The target was protein-L-isoaspartate O-methyltransferase, an enzyme that helps repair age-damaged proteins. The site consisted of surface loops and neighbouring strands, presenting prolines and a tryptophan among charged side chains and exposed backbone.

Target sequence: MRATRLPTGSGGVDDVVTAALRAVDRRGFLPDARHRHAGEDRPLDIGQGQTCSQPSTVSAMLRLLDVPRGAHVLDVGAGSGWTTALLAHLVGPDGEVLGVERHQELAAWGAANVERAGMPWARVVEATPGVLGAPRPGGWDRVLVSAAADRLPDELVDQVAPGGRMVIPVRHAMVLVERSDDGRVRTSEHGTYSFVPLVED

Starting sequence of the 77-residue minibinder: MDDPYAGVPFDDLTPEQKAAKVEFIEFRFDLYVRYFKREGTPRERQREILVSQLIRYGLTEEQRAPFVEEYLAKAAA

Backbone model:
Amino acid sequence: MRATRLPTGSGGVDDVVTAALRAVDRRGFLPDARHRHAGEDRPLDIGQGQTCSQPSTVSAMLRLLDVPRGAHVLDVGAGSGWTTALLAHLVGPDGEVLGVERHQELAAWGAANVERAGMPWARVVEATPGVLGAPRPGGWDRVLVSAAADRLPDELVDQVAPGGRMVIPVRHAMVLVERSDDGRVRTSEHGTYSFVPLVED
Amino acid sequence: MDDPYAGVPFDDLTPEQKAAKVEFIEFRFDLYVRYFKREGTPRERQREILVSQLIRYGLTEEQRAPFVEEYLAKAAA
């Protein structure tokens, strides 16, 4: 069979982020009252002053983060677990995703949503009080932060593994943090966004 | 359930810590068996996935082999 030189059909989306967004329906990560709005490109309230983020914003963040298959990924501010499940799809069964959520009830609900999505390499847990992220030896290959910080927190930057990346809103700017293989850190700004506040200690 | 002692080689754990680590692995791998059966994951792909997770959990090749054999068998049942 010959491939590749024929016109593409519908669904001319070849990138992994678009595929993840199609595979992980936002509806399964919303309260019942919000299900009819799942396809809308806007944030939707999920309780506790939190939202399930706008799909186009999440798409942009995931593209900046550039999640490799097999990666160890931290999802800070996991909320309903939708981004945790998207990250789970991106890393695949050889990888790992840990979502952390400060609000206990939201964390429990997000954990149930992610479990229902059936990707056992992903889970959501309640964040440890007083701890940003989830520190681990060697750090995380990728860190996604879905809440705005007042300044770039050194504690989260320190959790980015060599060769890793973090995407985090700082005030209204989307910041990409890259750590080189030798440990040097570079930051860059990638647009303006509005997020709920990240609770810092 | 989180990976207890993530990033610490299995050989560096105390006997009590090893027991907790084994409990975690068994919990996680039962979930992988359900995933493999639901998705119809080919056996060699199942092996690759289980091995990659055990490497991340800090197990040596010798330590991984019993888990891989057991859970491949469970997935085949």
């Amino acid at each position: 069979m010959r491939a590749t030189r024929l016109p593409t059909g519908s669904g001319g989306v070849d990138d992994v982020v678009t595929a993840a967004l199609r595979a992980v329906d936002r509806r399964g990560f919303l309260p019942d009252a919000r299900h009819r709005h799942a396809g809308e490109d806007r944030p939707l309230d999920i309780g506790q002053g939190q939202t399930c983020s706008q799909p186009s914003t999440v798409s942009a963040m995931l593209r900046l983060l550039d999640v490799p298959r097999g990666a160890h990924v931290l999802d800070v501010g996991a909320g309903s677990g939708w981004t945790t499940a998207l990250l789970a799809h991106l890393v695949g069964p050889d990888g790992e995703v840990l979502g952390v959520e400060r609000h206990q009830e939201l964390a429990a609900w997000g954990a149930a949503n992610v479990e229902r999505a059936g990707m056992p390499w992903a889970r959501v847990v309640e964040a440890t009080p007083g701890v940003l992220g989830a520190p681990r030896p060697g750090g995380w290959d990728r860190v996604l932060v879905s809440a705005a910080a007042d300044r770039l927190p050194d504690e989260l930057v320190d959790q980015v593994a060599p060769g890793g990346r973090m995407v985090i809103p700082v005030r209204h700017a989307m910041v990409l943090v890259e750590r080189s293989d030798d440990g040097r850190v570079r930051t860059s700004e990638h647009g303006t966004y509005s997020f709920v506040p990240l609770v810092e200690d | 359930m989180d990976d207890p002692y993530a990033g610490v080689p299995f050989d560096d754990l105390t006997p009590e810590q090893k027991a907790a680590k084994v409990e975690f692995i068994e919990f996680r791998f039962d979930l992988y068996v359900r995933y493999f059966k639901r998705e119809g994951t080919p056996r060699e792909r199942q092996r690759e996935i289980l091995v990659s997770q055990l490497i991340r959990y800090g197990l040596t090749e010798e330590q991984r082999a019993p888990f891989v054999e057991e859970y491949l068998a469970k997935a085949a049942a």

All structures and effects described here were predicted computationally and, although plausible, were not verified by measurement. Each trial edited the parent sequence, meaning the best design up to that point.

In trial 1, there was reason to expect that Tyr32Ile with Ser52Lys left binding about the same. On the binder's first helix, Tyr32 had hydrogen-bonded to the backbone of target Pro93 and rested against Pro120 and Trp121; isoleucine, in a shifted pose, touched Pro93 and Trp121. On the second helix, Lys52 formed a salt bridge with target Asp94, possibly offsetting the lost hydrogen bond. Neither edit was kept.

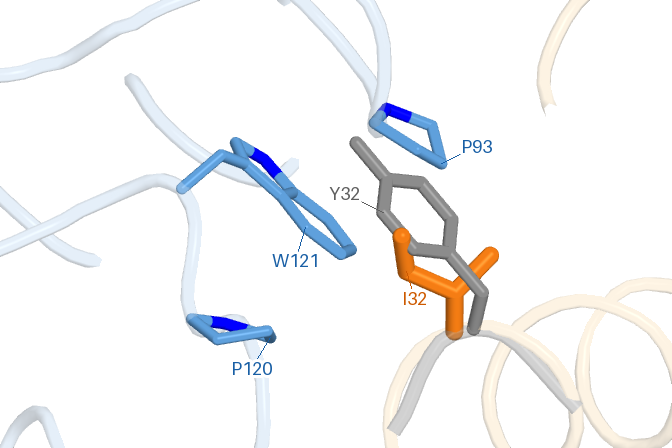
Tyr32Ile, with the old side chain in gray, the new one in orange, and target Pro93, Pro120 and Trp121 in blue. Only one of the repeated predictions is pictured each time, with dashes for its possible hydrogen bonds; a bond that most other predictions lack is treated as absent in the text.

In trial 2, Arg28Met in the first helix decreased predicted affinity. Arginine had lain against target Pro120, despite the nearby positive charge of Arg123. The variant could not be placed reliably on the target, leaving the cause unclear, and was dropped.

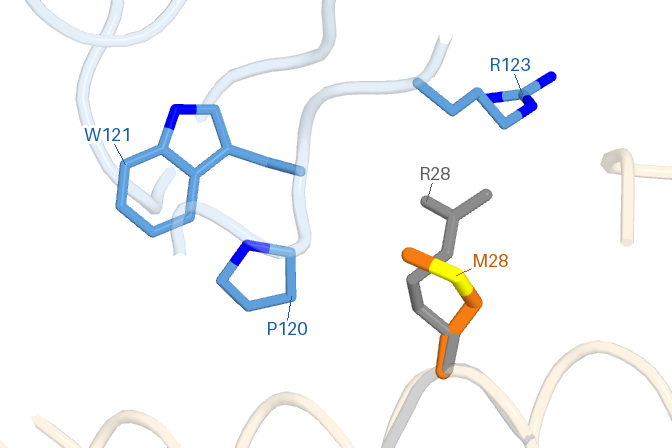
Arg28Met beside target Pro120, Trp121 and Arg123.

Trial 3 assessed Ala6Val with Tyr32Met; the variant was predicted to bind less strongly than the parent sequence and was discarded. No dependable pose emerged. Since loop residue Ala6 had made no steady contact, losing the tyrosine's packing and hydrogen bond seemed the likelier cause.

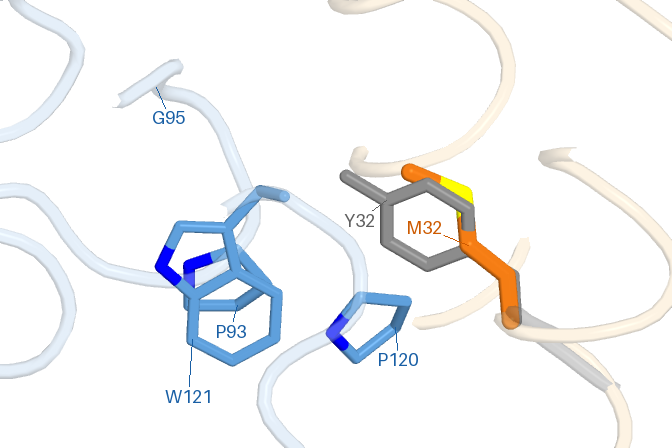
Tyr32Met beside target Pro93, Gly95, Pro120 and Trp121.

In trial 4, Asp3Leu with Glu48Ala was expected to make binding neither stronger nor weaker, and was not retained. Binder loop position 3 only grazed target Arg123 with either side chain, and position 48 in the second helix had no lasting contact before or after.

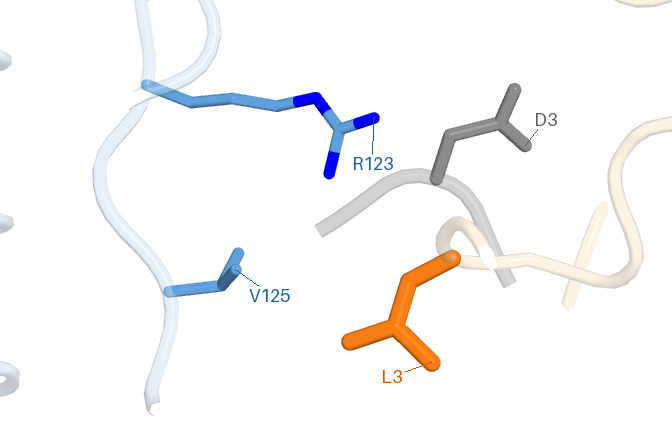
Asp3Leu near target Arg123 and Val125.

In trial 5, Arg28Glu lowered computed affinity and was rejected. Reversing the charge near target Arg123 might have relieved repulsion, but no reliable complex resulted. Glutamate may have replaced arginine's packing against Pro120 poorly.

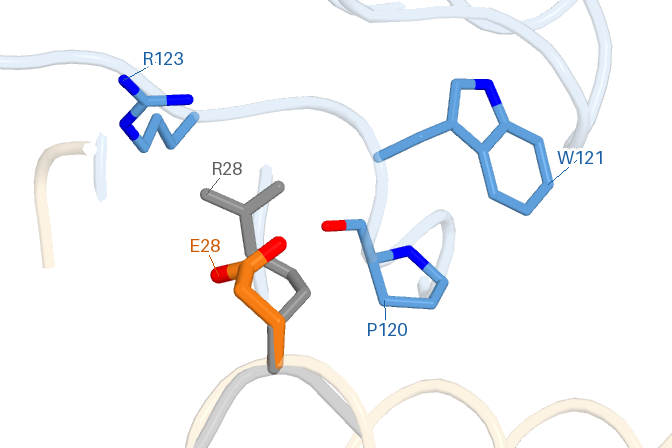
Arg28Glu with target Pro120, Trp121 and Arg123.

Trial 6 examined Tyr35Ile, which was modelled to bind more weakly than the parent sequence and was set aside. This first-helix tyrosine had covered target Pro120 and Trp121. The variant's placement was uncertain, suggesting that a shorter, branched side chain could not stand in for the ring.

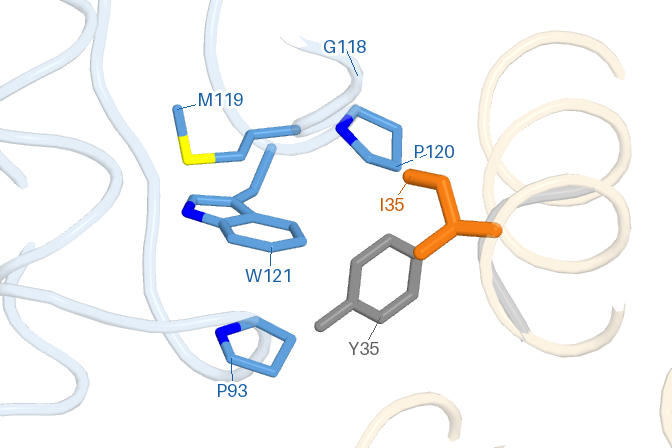
Tyr35Ile facing target Pro93, Pro120 and Trp121.

In trial 7, there was reason to expect weaker binding from Gly7Glu with Arg56Tyr, and neither was kept. Loop residue Gly7 had lacked stable contacts, whereas second-helix Arg56 had leaned on target His72 and hydrogen-bonded to it and to the Asp94 backbone. Losing these interactions plausibly explained the absence of a well-defined pose, although the edits were not separated.

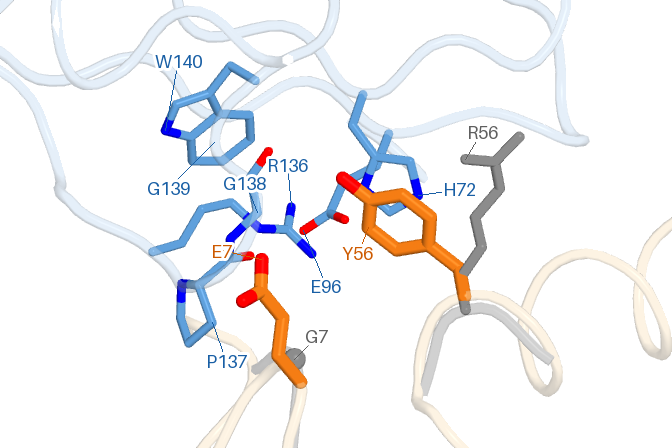
Arg56Tyr and Gly7Glu near target His72, Glu96, Arg136 and Pro137.

In trial 8, Leu31Gly in the first helix increased predicted affinity, and the variant became the parent sequence. Leucine had pressed against target Pro120, which glycine scarcely reached. A gain despite reduced contact suggested that the side chain had hindered the helix from settling against this loop.

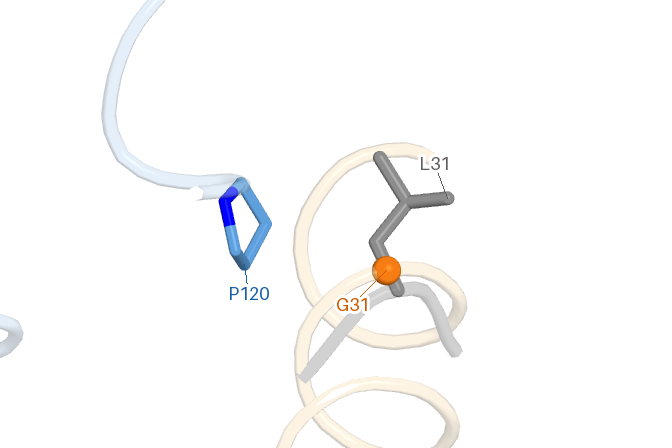
Leu31Gly opposite target Pro120.

Trial 9 assessed Met1Gly with Gly31Ile; the variant was predicted to bind far less strongly than the parent sequence and was discarded. It had no convincing pose. Met1 had made no steady contact, so renewed bulk opposite target Pro120 was the more plausible cause, in keeping with trial 8.

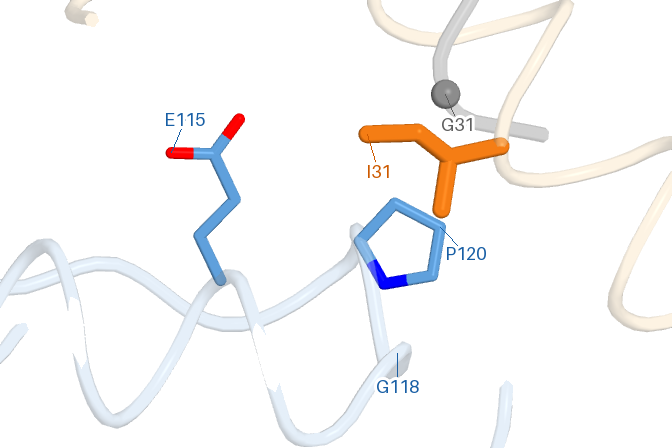
Gly31Ile near target Glu115, Gly118 and Pro120.

In trial 10, Arg45Phe was expected to weaken binding and was not carried forward. The second-helix arginine had formed a salt bridge with target Asp94. Uncharged phenylalanine could not reproduce that pairing and found no consistent contact of its own.

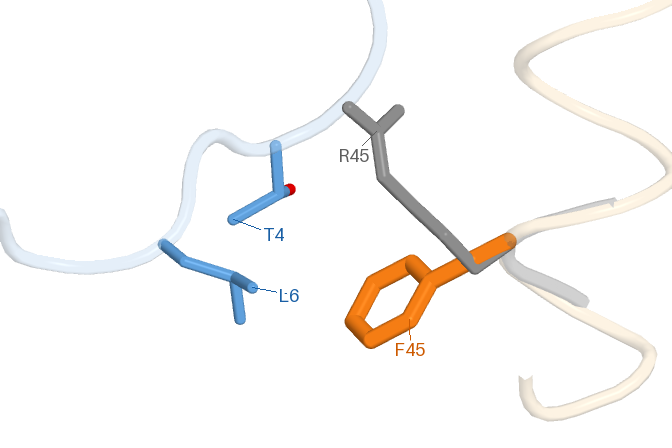
Arg45Phe with target Thr4 and Leu6.

In trial 11, Tyr35Phe with Tyr57Arg raised computed affinity, and both entered the parent sequence. Phe35 preserved the ring's packing against target Pro93, Pro120 and Trp121, implying that the hydroxyl was dispensable. Second-helix position 57, previously without a stable partner, gained a salt bridge to target Glu96, although binder Asp3 also came near that like charge. The bridge was a plausible source of the gain, but neither edit was tested alone.

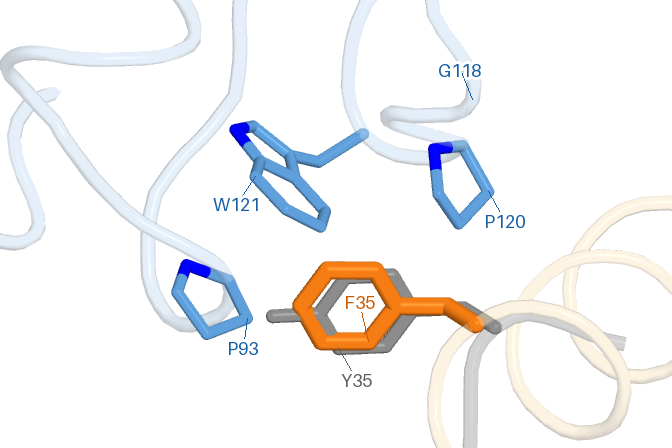
Tyr35Phe facing target Pro93, Gly118, Pro120 and Trp121.

Trial 12 examined Met1Leu with Phe27Leu; the variant was modelled to bind about as strongly as the parent sequence, which stayed unchanged. The Met1 backbone had by then acquired a hydrogen bond to target Arg123, whereas Leu1 merely brushed Arg123 and Val125. First-helix position 27 lost a marginal contact with Arg123, and binder Arg28 stopped packing against target Trp121. These losses apparently mattered little.

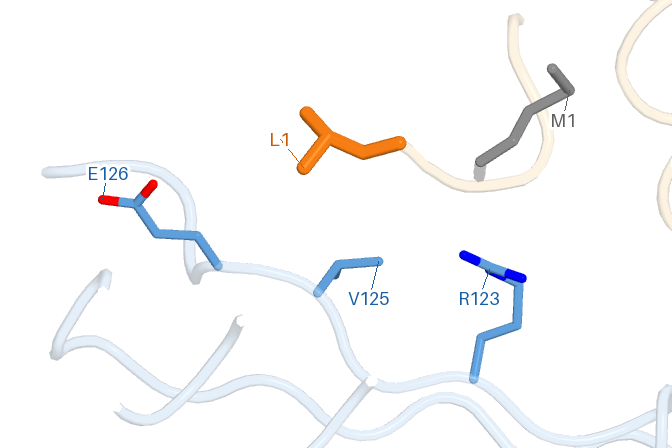
Met1Leu near target Arg123, Val125 and Glu126.

In trial 13, there was reason to expect stronger binding from Asp2Tyr, which was adopted. In the binder's N-terminal loop, aspartate had rested against target Val125. Tyrosine lay across the strand residues Glu96, Leu98 and Arg123 and hydrogen-bonded to Glu96. Its broad ring and polar tip probably suited this mixed surface, outweighing the lost packing between binder Arg28 and target Pro120.

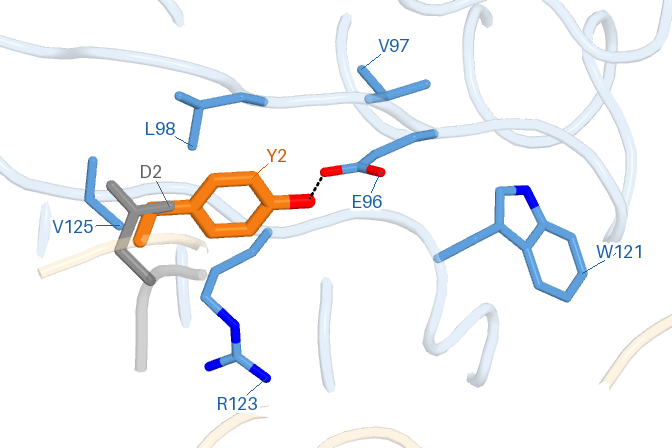
Asp2Tyr beside target Glu96, Leu98, Arg123 and Val125.

In trial 14, Arg28Leu with Tyr32Leu increased predicted affinity, and both were carried forward. Arg28 had formed a salt bridge with target Glu96, hydrogen-bonded to the Pro120 backbone and touched Trp121; Leu28 simply packed against Pro120. Leu32 gave up tyrosine's hydrogen bond and packing at Pro93 but still met Pro120 and Trp121. Elsewhere, binder Val8 reached target Pro137, and binder Arg56 paired with target Asp141. Because methionine had fared worse at both positions, leucine's shape, the combination or the intervening edits probably mattered beyond hydrophobicity alone.

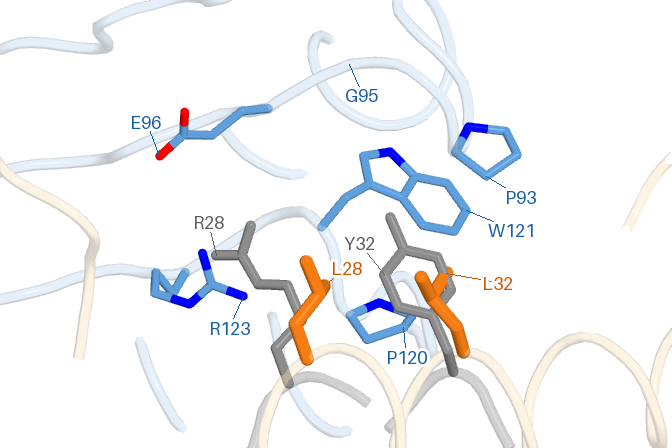
Tyr32Leu and Arg28Leu with target Pro93, Glu96, Pro120 and Trp121.

Trial 15 assessed Ser52Phe with Gln53Lys in the second helix; the variant was predicted to bind less strongly than the parent sequence and was dropped. Phenylalanine replaced serine's hydrogen bond to target Asp94 with packing. Lysine gained a salt bridge to Glu96 and kept glutamine's hydrogen bonds to the Pro93 and Gly95 backbone, but lost the one to Asp94. Depriving Asp94 of polar partners may have been costly, though binder Asp3 also approached target Glu96 and binder Val8 left Pro137.

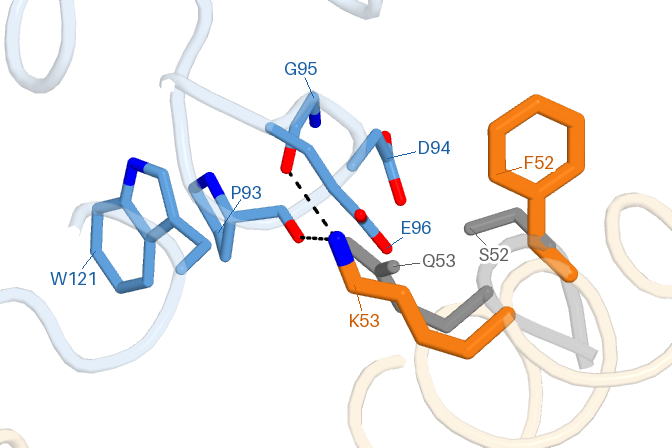
Gln53Lys and Ser52Phe beside target Pro93, Asp94, Gly95 and Glu96.

In trial 16, Glu48Arg was expected to weaken binding and was not retained. Either side chain only skimmed target Asp94, so local contacts did not explain the result. The effect may have been indirect: binder Val8, Phe35 and Arg56 lost contacts with target Pro137, Pro120 and Asp141, respectively. Arg56 instead bonded to the Asp94 backbone, and binder Asp3 neared target Glu96.

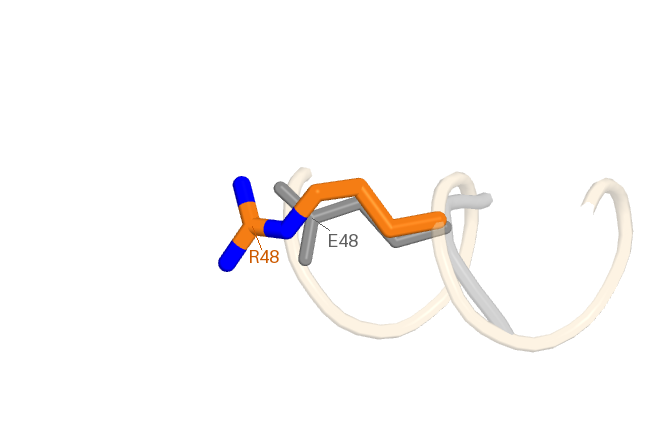
Glu48Arg, with no target residue close enough to be drawn.

The best design overall came from trial 14 and was predicted to bind far more strongly than the start. It carried Asp2Tyr, Arg28Leu, Leu31Gly, Tyr32Leu, Tyr35Phe and Tyr57Arg.

Final sequence: MYDPYAGVPFDDLTPEQKAAKVEFIEFLFDGLVRFFKREGTPRERQREILVSQLIRRGLTEEQRAPFVEEYLAKAAA

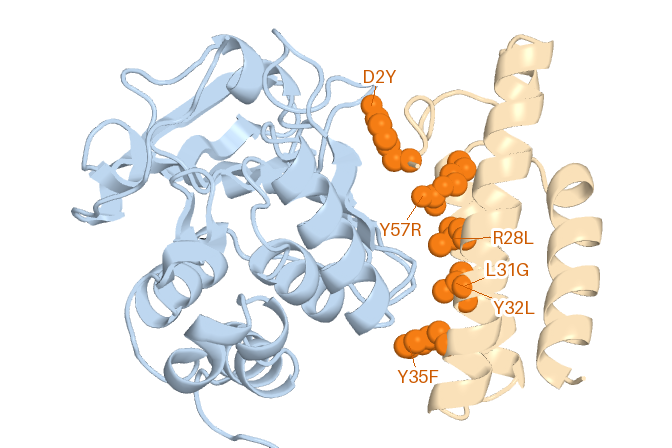
The final complex, with the target in pale blue, the binder in pale orange and side chains differing from the start as orange spheres.

Overall, the predictions favored a nonpolar first-helix face against target Pro93, Pro120 and Trp121, with leucines together at binder positions 28 and 32, an aromatic ring at 35 and glycine at 31. Beside it, the unedited Arg38 hydrogen-bonded to the target's Gly118 backbone. On the second helix they favored polar partners: Arg45 and Ser52 for target Asp94, Gln53 for the backbone from Pro93 to Gly95, Arg56 for His72 and Asp141, and Arg57 for Glu96. Tyrosine was preferred at binder position 2, where it covered target Leu98 and Val125 in the final model. The predictions disfavored methionine or glutamate at 28, isoleucine at 35, phenylalanine at 45 and arginine at 48. Bulk at 31 also appeared best avoided, as did, on the evidence of paired edits only, methionine at 32, aromatic rings at 52 or 56, and lysine at 53.